Antibody variants against a group 1 truncated hemoglobin

The target is a group 1 truncated hemoglobin from Planctomycetia: MSDDSQVLFDRLGGTAAVAAIVQEMYARVLEDPELAPFFEGVSMERLRTMQFHFLASAFDGPAEYSGADLTRIHAGRGITAVHFAKFCGHFADAMEDYGASKRDVDDALGRLALYKDKITGDANVDG

The starting antibody Fv, with its heavy (H:) and light (L:) chains each numbered sequentially, is: VH: QVQLVQSGAEVKKPGSSVKVSCKASGGSFSNLDLHWVRQAPGQGLEWMGGITSSEDRIDYNQRFKGRVTITADESTSTAYMELSSLRSEDTAVYYCARFELEEVVLSLSVYWGQGTLVTVSS VL: DIVMTQTPLSLSVTPGQPASISCRSSQSLGNLFGFEWLHWYLQKPGQSPQLLIYFASKRYSGVPDRFSGSGSGTDFTLKISRVEAEDVGVYYCMQDLYYTFTFGQGTKLEIK

Computed backbone of the complex, before any changes:
């Protein structure tokens, strides 16, 4: 049987499930002392909206990604590969809490990994 | 269609207080996201504070520390801004602005009240 | 607090000519996996402010296509390709990414 009928966004449970996963992820992130400082003073509603829209787009959902320049947005913020890995770990944990299969979690993390260098700035470093 | 209707103009003496209301109608009444902005004569826009009800937060511009109290009645979608210890510098038009965000389509609408002139004179 | 700096503070433009307004923020207005929470308002004489451009580049409903916004991170631009008489007013950039909203100083556009 062909597996082309359902995109990752829908396999995770669609809009309601992805929004809930994002909310749970940031609950975990804000408890992480290595990650929480990046979000000081940021409106949580705005933050969850940004994250939902990005993930919906990355998971082939019904959202339009703005095409924002992730490198420029993150330049100089000091986000390391360790920070990125911790963020992805919290995301994985949130997906598992909402019943995502191991295969779907691995798929989601693989898609996020494509953005690692733009977020950490390593794509712009010669050494 | 969302509309914001503010209470009428007021003339106040220095040292008194003023309370301006802002009633929202139309659109969604959940997760009220409503802010107060003032504009002194010939000046730019100055954010005073706002309510993000989905987060149970009220945030204030520190320049007004201790003089501004913002409240809301979510059941009627009405917000109130009270400014105490009025000074002549507080003479301004006071606006409320309501933000409505639709996450999936990433659409933002901002609706402004008509403004309330508060004149502070001795 | 996030400081928003507009340049120029005043423009006088011949009808039909372009106009450009710059807005700079003291910190990035995007965040992890995100986009920019930078918006442009027009306040016409005697009126309340009105949204023109949101998320740096999206035109609000009913806004003519001669208005465009661009930029990311800390540097943003509003452009009017051909200024018309009804474009007179004061233009403000504003950020709402952080709990404490801030406006630029405003740019007054006049017809000469």

All structures and shifts in binding described here are computational predictions, not laboratory observations.

1. What happens with L:S28D and L:D96S? L:S28 hydrogen-bonds to the backbone of I73 (target residues carry no prefix), while L:D96 holds R46 through a salt bridge and a backbone hydrogen bond. The variant ranks worse, so the starting design remains the current lead. No reliable bound structure emerges. Serine cannot replace the charge that pairs with R46, which is a plausible cost, though the new aspartate may also contribute.

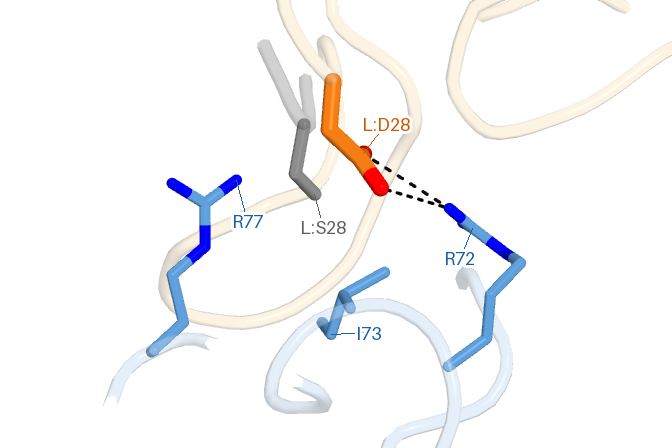
L:S28D near R72, I73 and R77, with the old side chain in gray, the new one in orange and target residues in blue. The close-ups each come from a single predicted structure, whose polar contacts are dashed; the discussion ignores those that don't recur across predictions.

2. How does the design respond to H:L106F and L:F33I? H:L106 rests against H53, and L:F33 sits among the helical residues Q51, F54, F84, F87 and I119. Predicted affinity falls sharply, and neither change is kept. The binder's placement is too uncertain to read contacts from. A shorter, branched isoleucine may fill that largely hydrophobic pocket poorly, or the added phenylalanine may crowd H53.

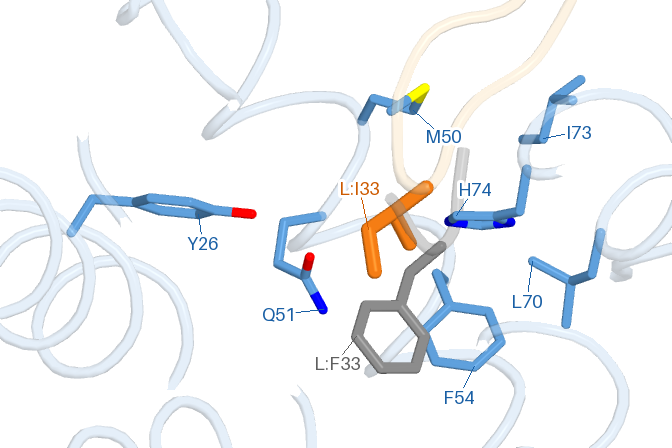
L:F33I, with target residues including Y26, Q51, F54 and L70.

3. What do H:E103Q and L:L32I do together? H:E103 touches T49, while L:L32 lies against F39, I79 and F87 and hydrogen-bonds to H74 through its backbone. The ranking is about the same, and the current lead stays. Both new residues keep those contacts. Elsewhere, L:D96 adds packing against R46 and L:N31 loses M50. Each replacement is close in size to the original, which probably explains the tolerance.

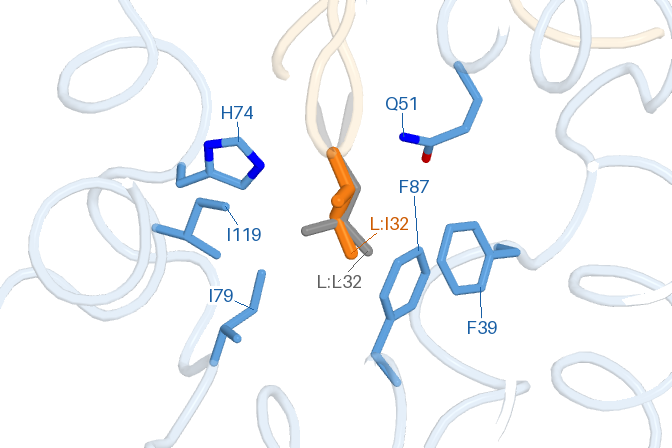
L:L32I among the target's F39, H74, I79 and F87.

4. What comes of pairing H:L101F with L:Y99A? H:L101 contacts T49. L:Y99 lies along the loop residues G41, V42 and S43, pairs backbone to backbone with G41, and hydrogen-bonds to the backbone of M44. This variant ranks far worse and is dropped. Its bound structure is uncertain, but alanine removes both the ring and the hydroxyl, so weaker contact with the loop is a reasonable guess. The bulkier H:F101 could also interfere.

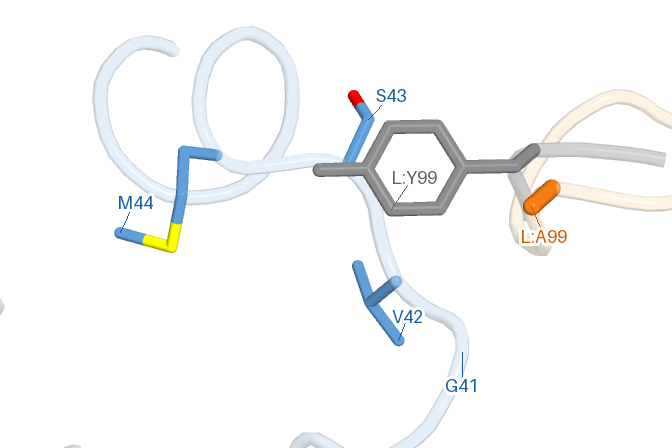
L:Y99A beside the target's G41, V42, S43 and M44.

5. What if the same positions take H:L101Y and L:Y99N? Again the changes replace the leucine on T49 and the tyrosine running from G41 to M44. Predicted affinity falls steeply, leaving the current lead in place. There is no dependable structure to inspect. Asparagine can form hydrogen bonds but may lack the reach and flat surface needed here, and an aromatic ring at H:101 remains a second suspect.

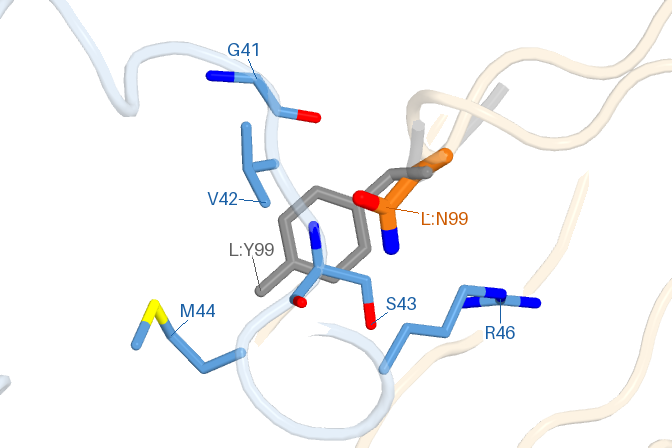
L:Y99N with the target's G41 to M44 and R46.

6. How do L:F35M and L:Y99L fare? L:F35 leans on M50 and H53, and L:Y99 covers the G41 loop. The pair ranks far worse and is set aside, with no trustworthy placement on the target. Both replacements are hydrophobic, but both give up a ring. This large drop comes without any change at H:101, which strengthens the suspicion that L:Y99 matters, although none of these variants changes it alone.

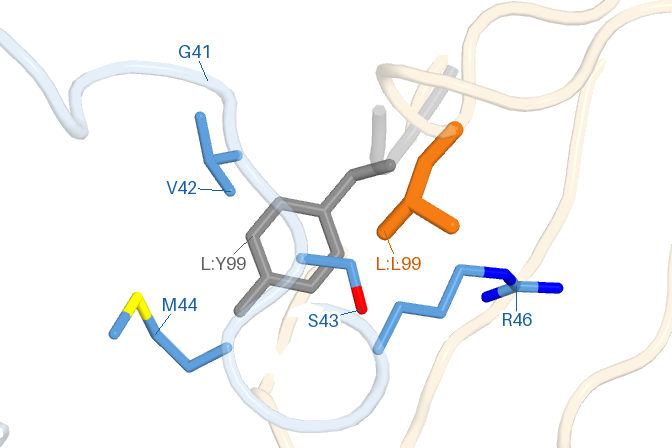
L:Y99L alongside the target's G41 to M44 and R46.

7. What is the effect of H:S107T and L:F35Y? H:S107 has no lasting contact with the target, and L:F35 touches M50 and H53. Predicted affinity rises, and this variant becomes the current lead. L:Y35 keeps M50, trades H53 for Y65 and S66, and hydrogen-bonds to both the backbone and side chain of S66. H:T107 still makes no steady contact. Elsewhere, H:S54 gains a hydrogen bond to E45 and H:E103 shifts from T49 to F52 and H53, while H:V104 loses F52 and L:F33 loses F84. A hydroxyl finding polar partners in the S66 loop is the likeliest explanation, though the threonine may help indirectly.

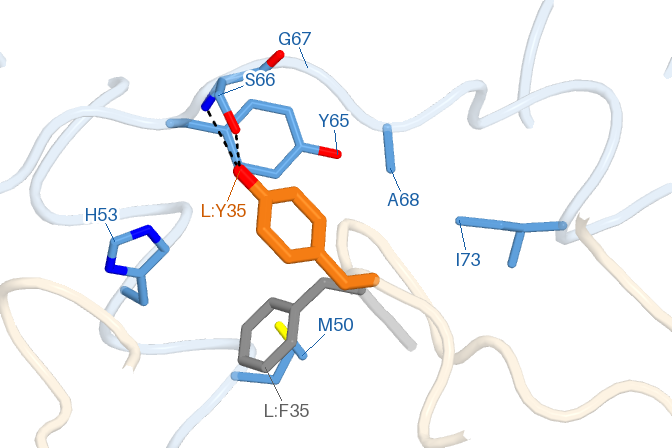
L:F35Y with target residues including M50, H53, Y65 and S66.

8. What follows from L:G30E and L:G34N? The backbone of L:G30 hydrogen-bonds to R77, and L:G34 only grazes M50, Y65, A68, L70 and I73. The result ranks worse than the current lead and is not kept. L:E30 forms a salt bridge with R72 and touches I73 in place of the R77 bond, and L:N34 meets M50. The new contacts alone do not explain the decline. The glycines may allow CDR-L1 a shape that larger residues strain.

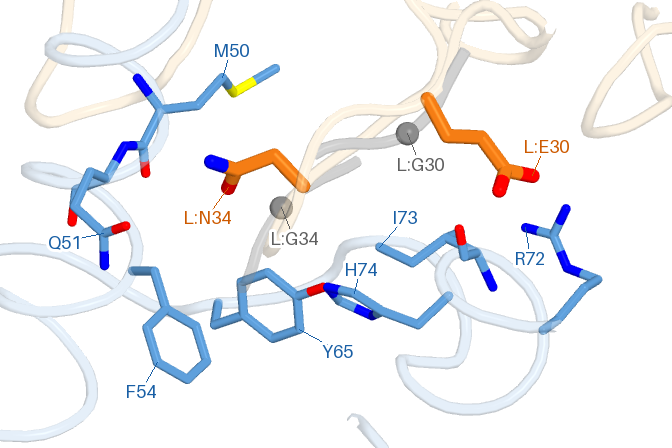
L:G30E and L:G34N near the target's M50, Y65, R72 and I73.

9. Where do H:L108Y and L:N31L take the design? H:L108 makes no consistent target contact, and in the current lead L:N31 sits against L47. Predicted affinity rises markedly, and both changes are carried forward. L:L31 now lies against F39 and R77, while H:Y108 finds no steady partner. H:E103 regains T49, H:V104 regains F52, and L:S28 settles against I73. Leucine plausibly suits the ring of F39 and the hydrocarbon stretch of R77 better than a polar amide does. The tyrosine might also support CDR-H3, so the credit belongs to the pair.

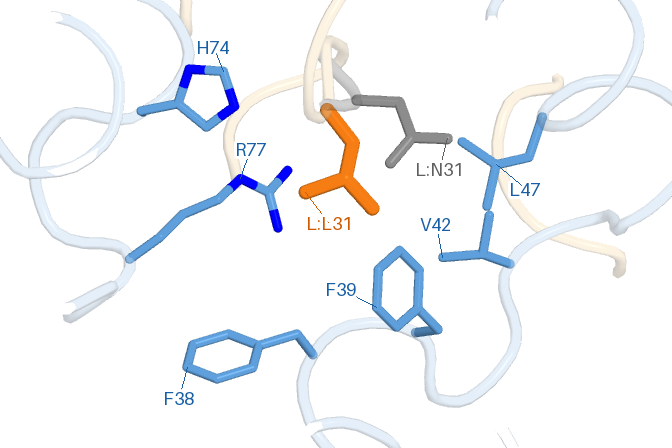
L:N31L with target residues including F39, V42, L47 and R77.

10. What happens when L:G30S is combined with L:Y35F? L:G30 bonds to R77 through its backbone. L:Y35 contacts M50, Y65, S66 and G67 and hydrogen-bonds to the S66 backbone. The variant ranks far worse, and the current lead stands. L:S30 keeps the R77 bond, but L:F35 leaves the loop and touches just M50 and H53. The heavy chain shifts too: H:S54 loses its bond to E45, and H:E103 gains a salt bridge with R48 while approaching the like-charged E45. Losing the hydroxyl probably hurts, consistent with trial 7, and replacing the glycine may add to the cost.

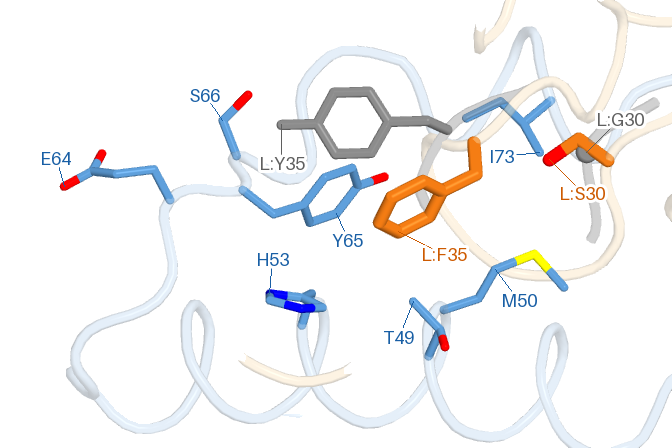
L:Y35F and L:G30S with the target's M50, H53, Y65, S66 and I73.

11. How do H:D33E and L:F101Y affect the ranking? H:D33 forms a salt bridge with R46 while sitting near the negative E45, and L:F101 rests against R46. Predicted affinity is essentially unchanged, so neither change is adopted. H:E33 keeps both the attraction and the repulsion, and L:Y101 hydrogen-bonds to R46. Among other shifts, H:E55 gains a bond to S43, while H:E103 loses its bond to H53 and L:S28 lets go of I73. The gains and losses may simply cancel.

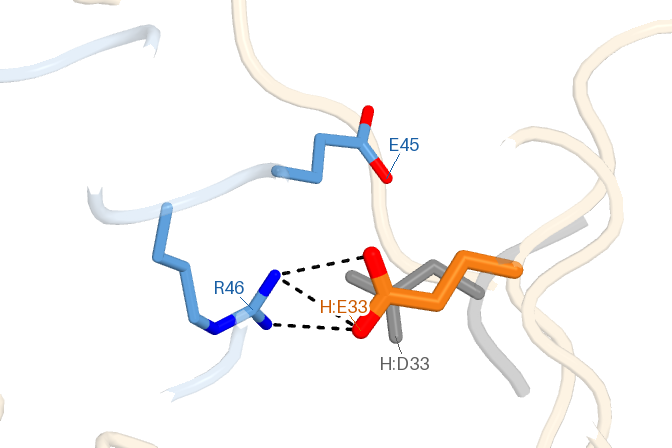
H:D33E beside the target's E45 and R46.

12. What about H:L101D with L:Y35M? In the current lead, H:L101 touches R46, and L:Y35 spans M50 and the S66 loop. Predicted affinity falls, and the pair is discarded. H:D101 ends up near E45, L:M35 retains only M50, and L:S28 loses its packing against I73. Either change could be responsible, since one brings negative charges together and the other removes the ring and hydroxyl that engage the loop.

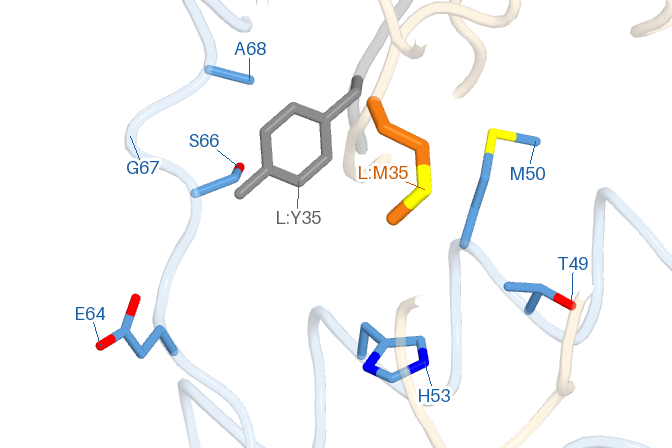
L:Y35M with target residues including M50, H53, S66 and G67.

13. What results from L:L31V and L:K58Q? L:L31 contacts F39 and R77, whereas L:K58 just brushes S66. This design ranks worse and does not replace the current lead. L:V31 keeps F39 but touches V42 and L47 instead of R77, and L:Q58 has no stable contact. Packing also lapses between L:S28 and I73 and between L:F33 and the target's L112. Valine may be too short to bridge F39 and R77, though an effect of the lost lysine cannot be excluded.

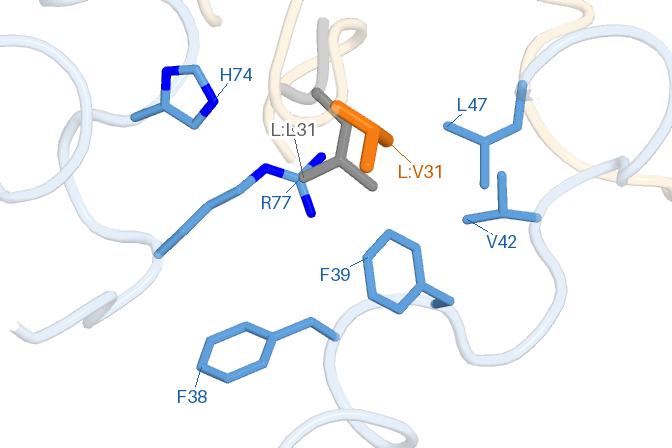
L:L31V among the target's F39, V42, L47 and R77.

14. How does the interface take L:F33M and L:Y35W? L:F33 is surrounded by the target's Q51, F54, F87, L112, Y115 and I119, and L:Y35 lies on M50 and the S66 loop. Predicted affinity falls, so both original residues stay. L:M33 keeps much of the pocket and adds the target's L70 and a backbone hydrogen bond to Y65, but loses Q51 and F87. L:W35 covers the tyrosine's neighbors plus H53, without the bond to S66. This suggests that extra bulk does not make up for that bond, that the pocket prefers an aromatic ring, or both.

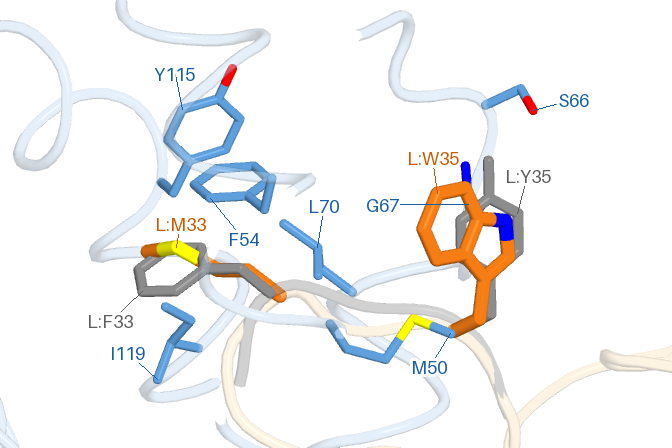
L:F33M and L:Y35W with the target's M50, F54, S66, Y115 and I119.

15. What do H:E55D and H:E103Q bring? H:E55 touches M44 and E45 and bonds to the E45 backbone, with its charge close to that residue's own. H:E103 contacts T49 and F52, and its backbone bonds to H53. The variant ranks better and becomes the current lead. H:D55 bonds to the backbones of both M44 and E45, forms a salt bridge with R48, and no longer crowds the charge of E45. H:Q103 keeps the glutamate's contacts. H:S54 loses its bond to E45, and L:Y35 loses packing against S66. The shorter acid probably places its charge more favorably. H:E103Q appears in the neutral trial 3, which also points toward H:E55D without isolating it.

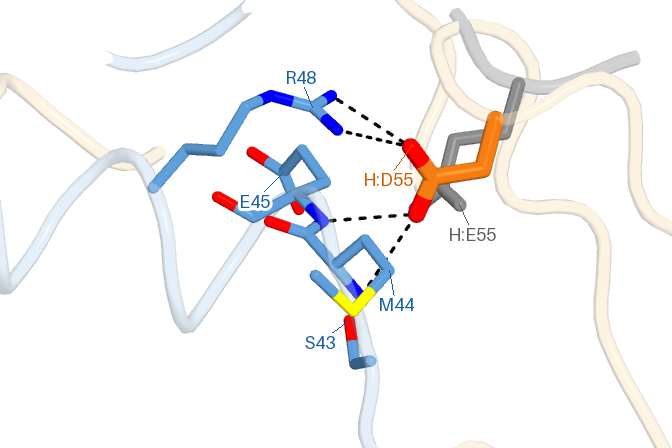
H:E55D near the target's S43, M44, E45 and R48.

The best design overall is the variant from trial 15, which ranks far better than the start and has a confidently predicted interface. It carries H:E55D, H:E103Q, H:S107T, H:L108Y, L:N31L and L:F35Y: VH: QVQLVQSGAEVKKPGSSVKVSCKASGGSFSNLDLHWVRQAPGQGLEWMGGITSSDDRIDYNQRFKGRVTITADESTSTAYMELSSLRSEDTAVYYCARFELEQVVLTYSVYWGQGTLVTVSS VL: DIVMTQTPLSLSVTPGQPASISCRSSQSLGLLFGYEWLHWYLQKPGQSPQLLIYFASKRYSGVPDRFSGSGSGTDFTLKISRVEAEDVGVYYCMQDLYYTFTFGQGTKLEIK

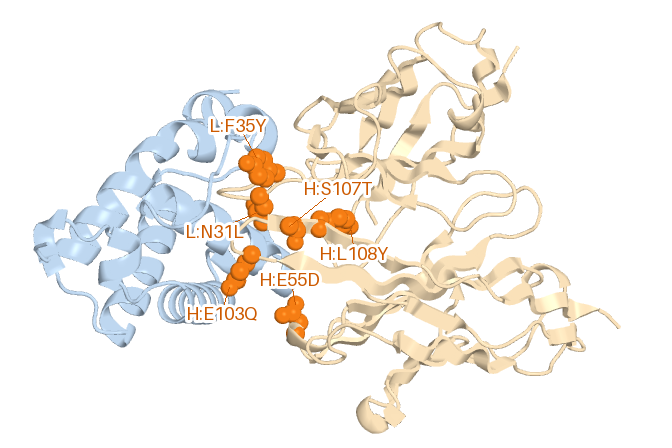
The whole final complex, with the target in pale blue, the binder in pale orange and side chains that differ from the start as orange spheres.

What does this target want from a binder? Because the changes come in pairs, preferences at single positions are inferences. The predictions favor a CDR-L1 that reaches hydrophobic surfaces: leucine at L:31 against F39 and R77, leucine or isoleucine at L:32, and phenylalanine at L:33 among F54, F87 and I119. At L:35 they favor tyrosine, with its ring on M50 and a hydrogen bond to the S66 loop. In CDR-L3, they favor tyrosine at L:99 along G41 to M44.

The favored acids sit opposite arginines, with L:D96 and either aspartate or glutamate at H:33 facing R46, and the short H:D55 facing R48. Uncharged CDR-H3 residues cover T49, F52 and H53. The predictions argue against an acid or aromatic ring at H:101, replacing the glycines at L:30 and L:34, shortening L:L31, removing the charge at L:96, and giving up L:F33, L:Y35 or L:Y99.